Biochemist: The target is a KH domain-containing protein from an unclassified Bdellovibrio: MSSRVHLPGTEISNTFISSHSQEDIRKDIGSLLKTILQRIVRNPNDVMVTYLIGDRTTVYSVAVHLDDYGYLLGRKGATINSLRSIARAMLARHEIRAVVDAPHTPFNGNQDDSY

The starting nanobody, numbered sequentially like the target, is: QVQLVESGGGLVQAGGSLRLSCAASESLDDLYAVGWFRQAPGPEREFVATISLLDGSTYYRNSVKGRFTISRDNAKNTVYLQMNNMKPEDTAVYYCAALGLDPYDPGKLKLYWGQGTQVTVSS

Modelled complex:
């Protein structure tokens, strides 16, 4: 006759050992970047963070309200560069190389005849 | 408020060279990007070249790659457009533009324009 109702270690293990795929980690970091930006900008509901997976790099694309790009960049780029450094550090421990990119202005060189 | 003053325009023979200058009234360290645009008679202004003041990356319209070079001199608060091997289709009014903070709302970016300088390339 079994004296056990269930395996407590198994339930605790499932709770504590919830596995994260690299995709779950990418989503978590995207959410953290979004949360940080929502605390910086005036229009938190317009903050968007998406990502694409390249050959060796995950590229996070950040967008904010048009009235908040000064806050996103910061004087001399200090804010966006800090975000890049934080994202790089967080993803390096999971062997994911990360780049943070901001939406382009009229000076985006990706388009030959743009502007 | 950022003020931009272009200079160096003029008449040049096809195959010749010309260097445009864009002097900024504020330190380039306080700007995010400076670029050159041009307008021939008819259509809208077209992109020519830009330099990011954050990381130094440069970008060019395909028709000017290899012929034009954008550069900066932080000590003089000046951005240059070196135009080599010029062609008649390069004839236009050239405008300097800079991207900086809006002085009345530091959350916004503002695009500042110079008054333009005429470049004419004769055959």
């Amino acid at each position: 006759m079994s004296s056990r109702v269930h395996l407590p270690g198994t339930e605790i293990s499932n709770t504590f050992i919830s596995s994260h795929s690299q995709e779950d980690i990418r989503k978590d970091i995207g959410s953290l970047l979004k949360t940080i930006l929502q605390r910086i900008v005036r229009n938190p509901n317009d903050v968007m963070v998406t990502y694409l997976i390249g050959d060796r790099t995950t590229v996070y694309s950040v967008a904010v309200h048009l009235d908040d790009y000064g806050y996103l960049l910061g004087r001399k780029g200090a804010t966006i560069n800090s975000l890049r450094s934080i994202a790089r550090a967080m993803l390096a421990r999971h062997e994911i190389r990360a780049v943070v990119d901001a939406p382009h202005t009229p000076f985006n060189g990706n388009q030959d005849d743009s502007y | 408020q950022v003020q931009l003053v272009e200079s160096g325009g003029g008449l040049v023979q096809a195959g010749g060279s010309l260097r445009l200058s864009c002097a900024a009234s504020e330190s380039l360290d306080d700007l995010y990007a400076v670029g050159w645009f041009r307008q021939a008679p008819g259509p809208e202004r077209e992109f020519v070249a830009t330099i990011s003041l954050l990381d130094g990356s440069t970008y060019y319209r395909n028709s000017v790659k290899g012929r034009f070079t954008i550069s900066r001199d932080n000590a003089k608060n000046t951005v240059y457009l070196q135009m080599n091997n010029m062609k008649p289709e390069d004839t236009a009014v050239y405008y300097c533009a800079a991207l900086g903070l809006d002085p009345y709302d530091p959350g916004k970016l503002k695009l500042y324009w110079g008054q333009g300088t005429q470049v004419t390339v004769s055959s």

All structures and binding effects here are computed estimates that only experiments could confirm.

What happens when the binder's valine 34 goes to leucine and leucine 111 to aspartate?

Structural biologist: Val34 grazes target Phe107, and Leu111 rests against it. The mutant is predicted to be neutral, so the start remains our baseline. Asp111 keeps that contact and hydrogen-bonds to the backbone of target Asn108, suggesting that position 111 need not be hydrophobic.

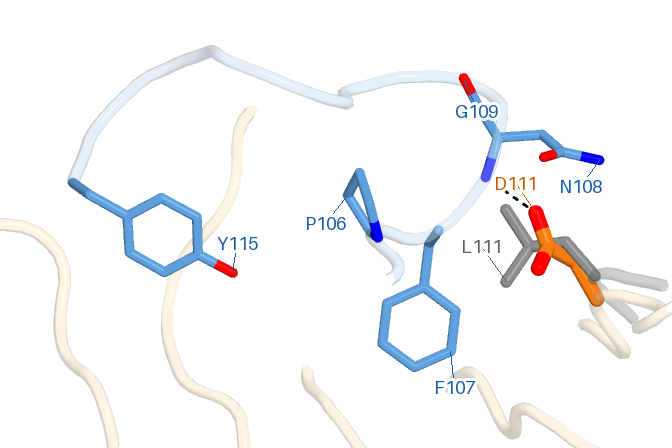
Leucine 111 to aspartate near target Phe107 and Asn108, with the old side chain gray, the new one orange and target residues blue. Only one of the repeated predictions is pictured each time, with dashes for its possible hydrogen bonds; some don't hold up in repeat predictions, and the text doesn't count them.

Biochemist: What about aspartate 30 to tyrosine with leucine 99 to threonine?

Structural biologist: Asp30 brushes target Lys76, while Leu99 in CDR3 lies against target Thr105 and Phe107. Computed binding goes down. Tyr30 hydrogen-bonds to target Arg75, but Thr99 loses Thr105, so the shorter side chain may cover this loop less well.

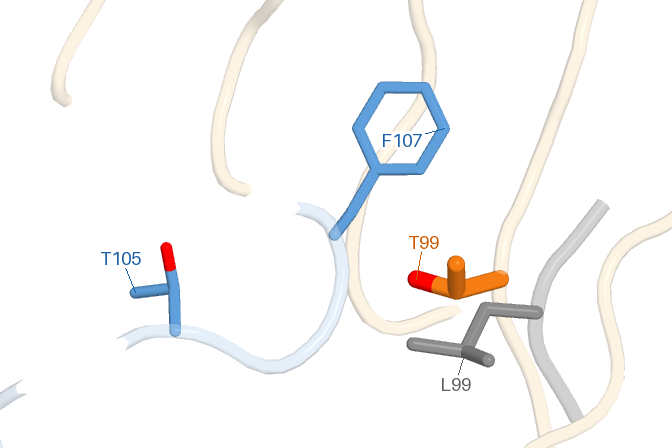
Leucine 99 to threonine beside target Thr105 and Phe107.

Biochemist: And threonine 50 to aspartate with aspartate 105 to glycine?

Structural biologist: Thr50 in CDR2 touches target Phe107, and Asp105 forms a salt bridge with target Arg42. The pair is predicted to be deleterious. The bridge disappears and Asp50 hardly reaches the aromatic ring; either loss could be responsible.

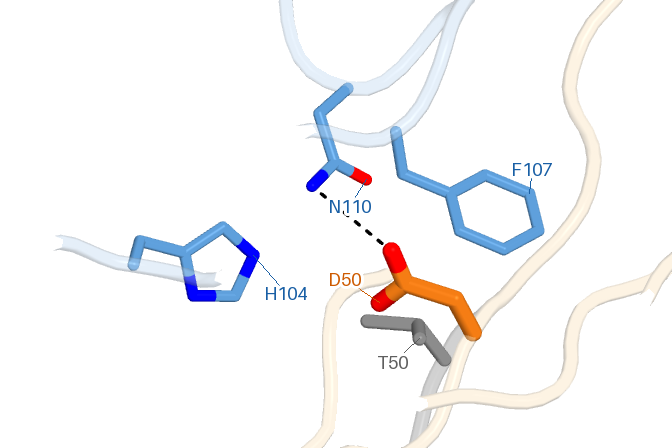
Threonine 50 to aspartate near target His104, Phe107 and Asn110.

Biochemist: How does aspartate 30 to glycine fare with proline 106 to glutamine?

Structural biologist: Both make only glancing contacts, Asp30 with target Lys76 and the binder's Pro106 with target Gly70 and Tyr71. Predicted binding is about the same, and the baseline stays. Gly30 has no stable partner and Gln106 remains peripheral, so little seems to be at stake.

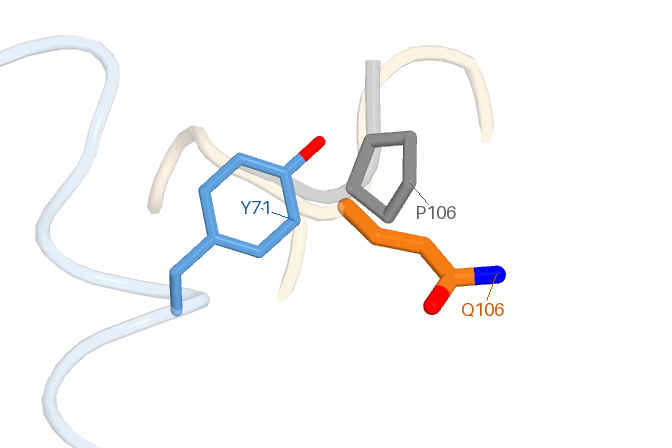
Proline 106 to glutamine beside target Tyr71.

Biochemist: Suppose leucine 54 goes to phenylalanine and leucine 109 to tyrosine?

Structural biologist: Leu54 sits against target Lys76 and Gly77, and Leu109 against Tyr69 and Leu73 in a target helix. This mutant is expected to be a much weaker binder. No reliable bound arrangement emerges, so crowding by the larger rings is only a guess.

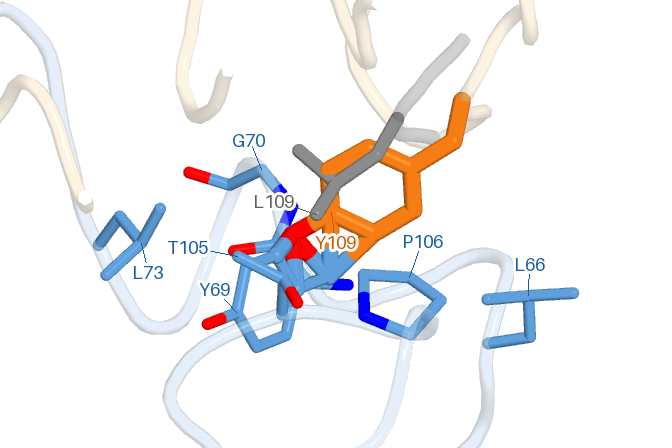
Leucine 109 to tyrosine near target Tyr69 and Leu73.

Biochemist: What comes of tyrosine 32 to phenylalanine with leucine 99 to glutamate?

Structural biologist: Tyr32 in CDR1 contacts target Leu73 and hydrogen-bonds to the backbone of target Gly74; Leu99 meets target Thr105 and Phe107. The pair is predicted to boost binding and becomes the baseline. Phe32 keeps Leu73 but gives up the hydrogen bond. Glu99 lies along target Pro106 and Phe107, hydrogen-bonding to target His104 and the Phe107 backbone. Glutamate plausibly suits this loop because its carbon stem can pack while its tip accepts hydrogen bonds, though either substitution may contribute.

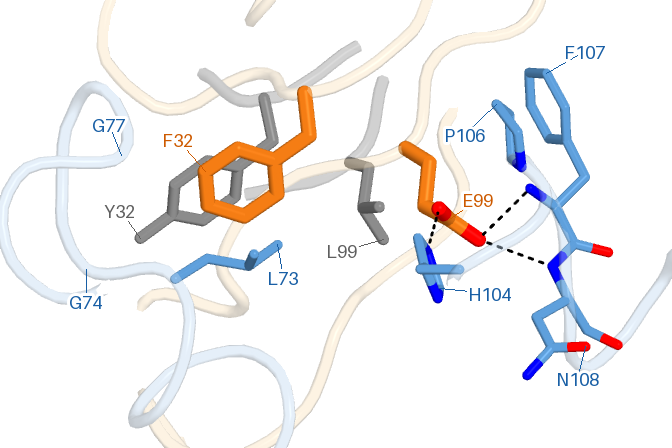
Tyrosine 32 to phenylalanine and leucine 99 to glutamate, with target Leu73, His104, Pro106 and Phe107.

Biochemist: From there, what about aspartate 30 to glutamate and glycine 107 to aspartate?

Structural biologist: Asp30 now pairs with target Arg75, and the binder's Gly107 makes backbone-to-backbone hydrogen bonds with target Asp68, Tyr69 and Gly70. Computed binding goes down sharply. There is no trustworthy pose to inspect, but a side chain at 107 might obstruct that close approach, here also bringing negative charge near target Asp67 and Asp68.

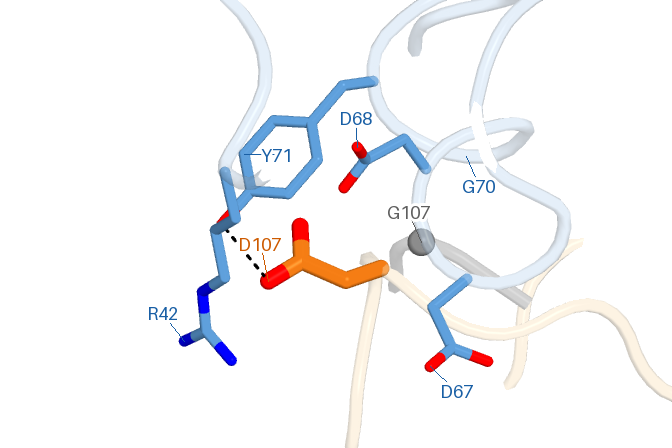
Glycine 107 to aspartate near target Asp67, Asp68 and Gly70.

Biochemist: And serine 52 to glutamine with leucine 111 to serine?

Structural biologist: Ser52 has no consistent target contact, while Leu111 leans on target Phe107. This mutant comes out ahead in the prediction, and both substitutions join the baseline. Gln52 just reaches target His104, Pro106 and Gln111, and Ser111 only skims Phe107. Elsewhere, binder Asp30 gains a salt bridge to target Lys76, and binder Leu109 settles against target Leu73. The light contacts of the new residues do not themselves explain the gain.

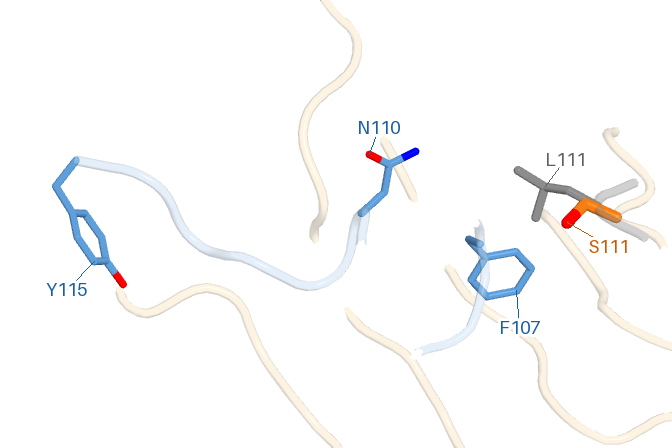
Leucine 111 to serine near target Phe107, Asn110 and Tyr115.

Biochemist: What do aspartate 30 to tyrosine and serine 111 to glycine do?

Structural biologist: They replace the salt bridge partner of target Lys76 and a light contact with target Phe107. Together they are predicted to be strongly deleterious. Tyr30 turns to target Arg75, Gly111 loses touch, and binder Phe37 and Thr50 let go of target Asn110 and Gln111, respectively. The missing charge or a more flexible CDR3 could be to blame.

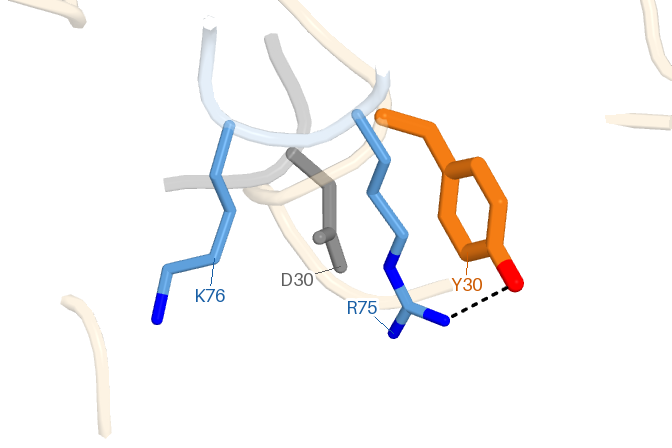
Aspartate 30 to tyrosine beside target Arg75 and Lys76.

Biochemist: How about tyrosine 59 to serine with leucine 101 to isoleucine?

Structural biologist: Tyr59 grazes target Gln111, and Leu101 covers target Gly70 and Arg75. The prediction is a tie, so neither is kept. Ile101 holds both partners and adds target Gly74, although some contacts with target Asn110 and Gln111 lapse elsewhere. A similarly sized hydrophobic residue seems acceptable at 101.

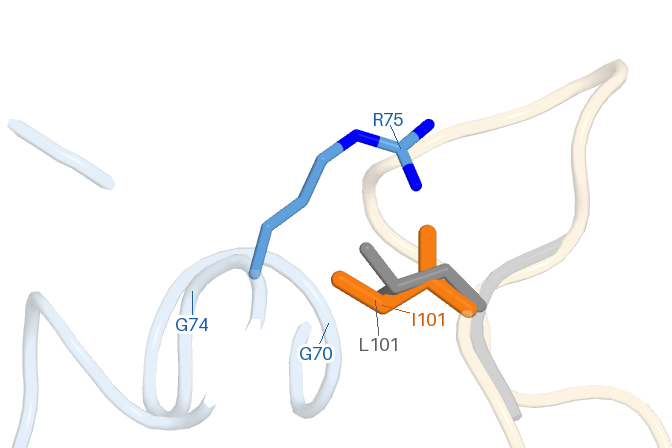
Leucine 101 to isoleucine with target Gly70, Gly74 and Arg75.

Biochemist: And glutamate 99 to methionine with lysine 108 to asparagine?

Structural biologist: Glu99 hydrogen-bonds to target His104 and the Phe107 backbone, while Lys108 rests on target Asp67. The pair is predicted to diminish binding greatly. Met99 retains only packing against Phe107, Asn108 scarcely reaches Asp67, and the binder shifts. Methionine has the length but lacks the carboxylate, which may be what positions the target loop.

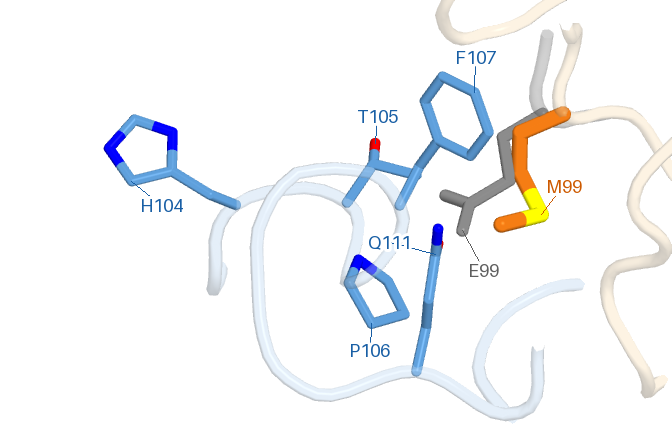
Glutamate 99 to methionine near target His104, Pro106 and Phe107.

Biochemist: What if leucine 101 goes to glycine and glycine 107 to glutamine?

Structural biologist: Leu101 contacts target Gly70 and Arg75, and Gly107 bonds to the target backbone from Asp68 to Gly70. The mutant falls far behind in the prediction. Gly101 has no lasting contact, Gln107 bonds to the backbone of target Tyr71 instead, and binder Asp105 loses target Arg42. Removing one side chain and adding another probably unseats CDR3.

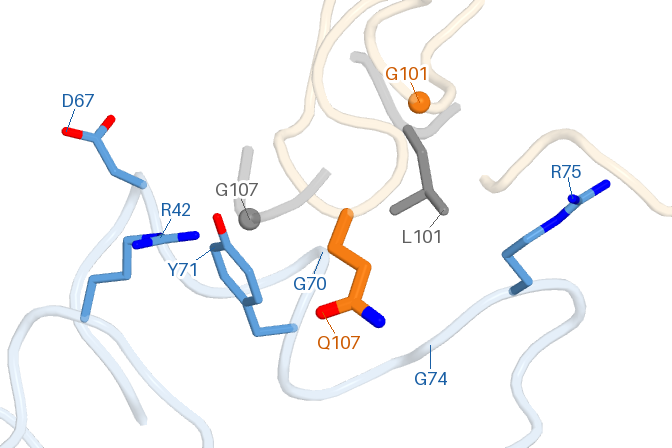
Glycine 107 to glutamine and leucine 101 to glycine, with target Gly70, Tyr71 and Arg75.

Biochemist: What follows from valine 34 to tyrosine with aspartate 105 to glutamate?

Structural biologist: Val34 is at the edge of target Phe107, and Asp105 pairs with target Arg42. Computed binding drops. Tyr34 still only brushes the ring, while Glu105 loses the salt bridge despite keeping its charge. Side-chain length may therefore matter at 105.

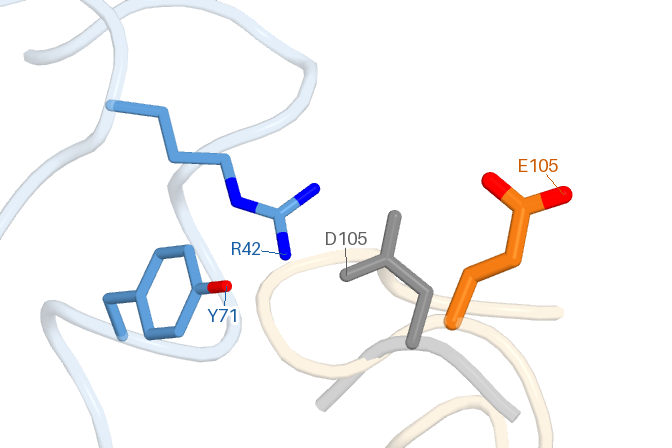
Aspartate 105 to glutamate near target Arg42 and Tyr71.

Biochemist: And alanine 97 to leucine with lysine 108 to arginine?

Structural biologist: Ala97 touches target Phe107, and Lys108 touches target Asp67. The result is expected to be a weaker binder. Both contacts survive, and Arg108 even adds a salt bridge to Asp67. Binder Asn62 loses its packing with target Asp113, but the contacts offer no clear explanation.

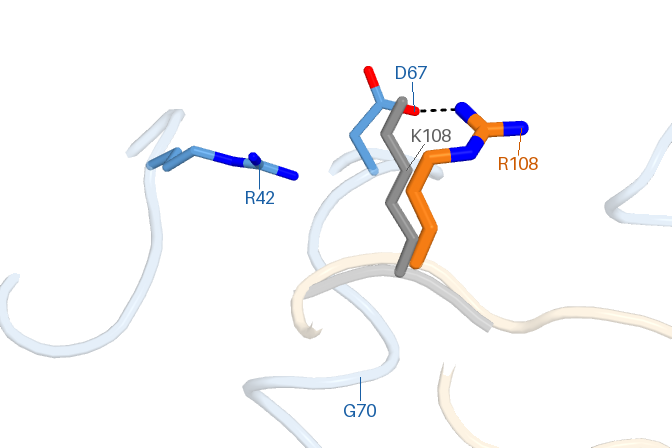
Lysine 108 to arginine near target Arg42 and Asp67.

Biochemist: How do threonine 50 to isoleucine and serine 111 to asparagine compare?

Structural biologist: Thr50 contacts target Phe107 and hydrogen-bonds to target Gln111; Ser111 skims Phe107. They are predicted to be neutral together, leaving the baseline unchanged. Ile50 lies against target Pro106 and Phe107, and Asn111 against target Phe107 and Asn110. New packing may offset the lost hydrogen bond.

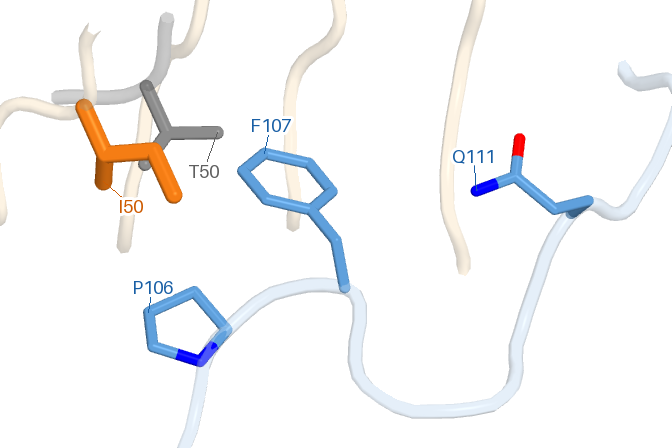
Threonine 50 to isoleucine with target Pro106, Phe107 and Gln111.

Biochemist: What about aspartate 30 to serine with glutamate 99 to valine?

Structural biologist: Asp30 pairs with target Lys76, and Glu99 engages target His104, Pro106 and Phe107. This combination is predicted to diminish binding. Ser30 finds no regular partner, Val99 contacts target Thr105 and Phe107 without hydrogen bonds, and the binder moves. Losing either carboxylate could contribute.

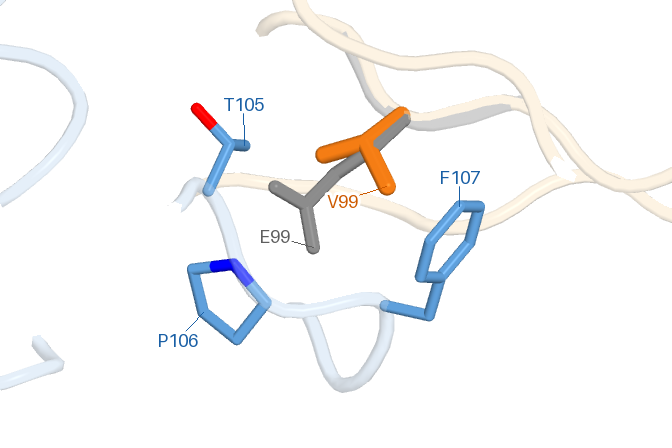
Glutamate 99 to valine near target Thr105, Pro106 and Phe107, with the old binder laid onto the new pose.

Biochemist: And glutamate 99 to valine with leucine 109 to histidine?

Structural biologist: Glu99 holds that same loop, while Leu109 nestles among target Tyr69, Leu73 and His104. Computed binding falls steeply. Val99 again lacks the hydrogen bonds, and His109 keeps Tyr69 but otherwise moves to target Leu66, Pro106 and Asn108. The binder shifts, bringing its Lys108 near the similarly charged target Arg42. A polar ring in a largely hydrophobic site may compound the loss of glutamate.

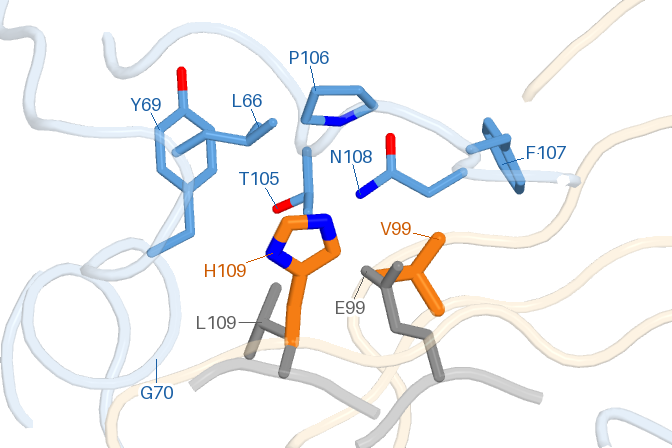
Leucine 109 to histidine and glutamate 99 to valine, with target Leu66, Tyr69, Pro106 and Phe107.

Biochemist: Suppose valine 34 goes to phenylalanine and glycine 107 to histidine?

Structural biologist: Val34 lightly contacts target Phe107, and Gly107 bonds to the backbone at the start of the target helix. The mutant is predicted to be highly deleterious. Phe34 stays marginal. His107 reaches target Arg42, but its backbone bonds slide to target Gly70 and Tyr71, abandoning Asp68 and Tyr69. A side chain here again seems to disturb the alignment that glycine allows.

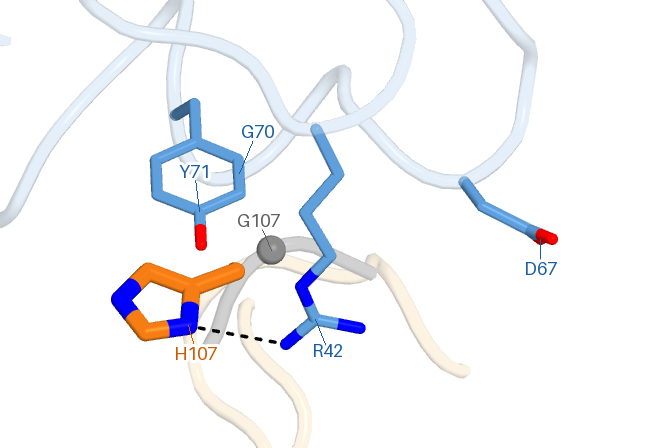
Glycine 107 to histidine near target Arg42, Gly70 and Tyr71.

Biochemist: What happens with alanine 33 to leucine and leucine 101 to glutamate?

Structural biologist: Ala33 sits against target Pro106 and Phe107, and Leu101 against target Gly70 and Arg75. The pair comes out far behind in the prediction. Leu33 keeps its partners, but Glu101 only grazes target Gly74 and Arg75, forming no salt bridge. Position 101 probably needs nonpolar packing more than an opposite charge, though added bulk at 33 may also hurt.

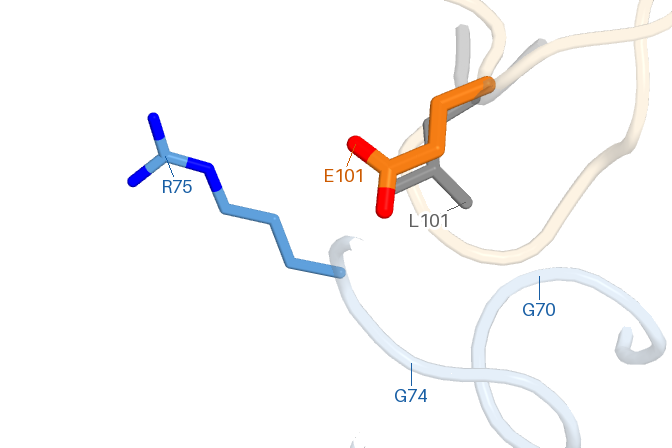
Leucine 101 to glutamate with target Gly70, Gly74 and Arg75.

Biochemist: Which design is best overall?

Structural biologist: It carries tyrosine 32 to phenylalanine, serine 52 to glutamine, leucine 99 to glutamate and leucine 111 to serine. It is expected to be a much stronger binder than the start, and its interface is modelled with confidence.

Its sequence is: QVQLVESGGGLVQAGGSLRLSCAASESLDDLFAVGWFRQAPGPEREFVATIQLLDGSTYYRNSVKGRFTISRDNAKNTVYLQMNNMKPEDTAVYYCAAEGLDPYDPGKLKSYWGQGTQVTVSS

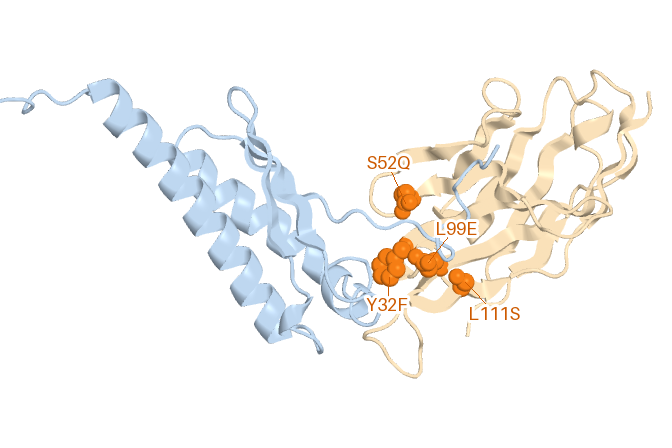
The final complex, with the target pale blue, the binder pale orange and side chains that differ from the start as orange spheres.

Biochemist: So what does this target want from a binder?

Structural biologist: The predictions favor a CDR3 that grips two neighboring surfaces. At the target helix, they favor binder Gly107 for backbone hydrogen bonds, with aliphatic side chains on either side: leucine or isoleucine at 101 and leucine at 109. The binder's short Asp105 pairs with target Arg42, and its Lys108 lies against target Asp67.

At the target loop from His104 to Phe107, they favor glutamate at binder position 99, which both packs and hydrogen-bonds, while binder Ala33, Phe37, Thr50 and Ala97 surround target Phe107. Toward the edges, binder Phe32 covers target Leu73, and binder Asp30 and Arg61 pair with target Lys76 and Asp113. Binder position 111 accepts small polar residues.

Because the substitutions come in pairs, individual blame remains an inference. Still, the predictions argue against adding a side chain at binder position 107, replacing Glu99 with a hydrophobic residue, putting glycine or glutamate at 101, putting a polar ring at 109, or changing the reach of Asp105.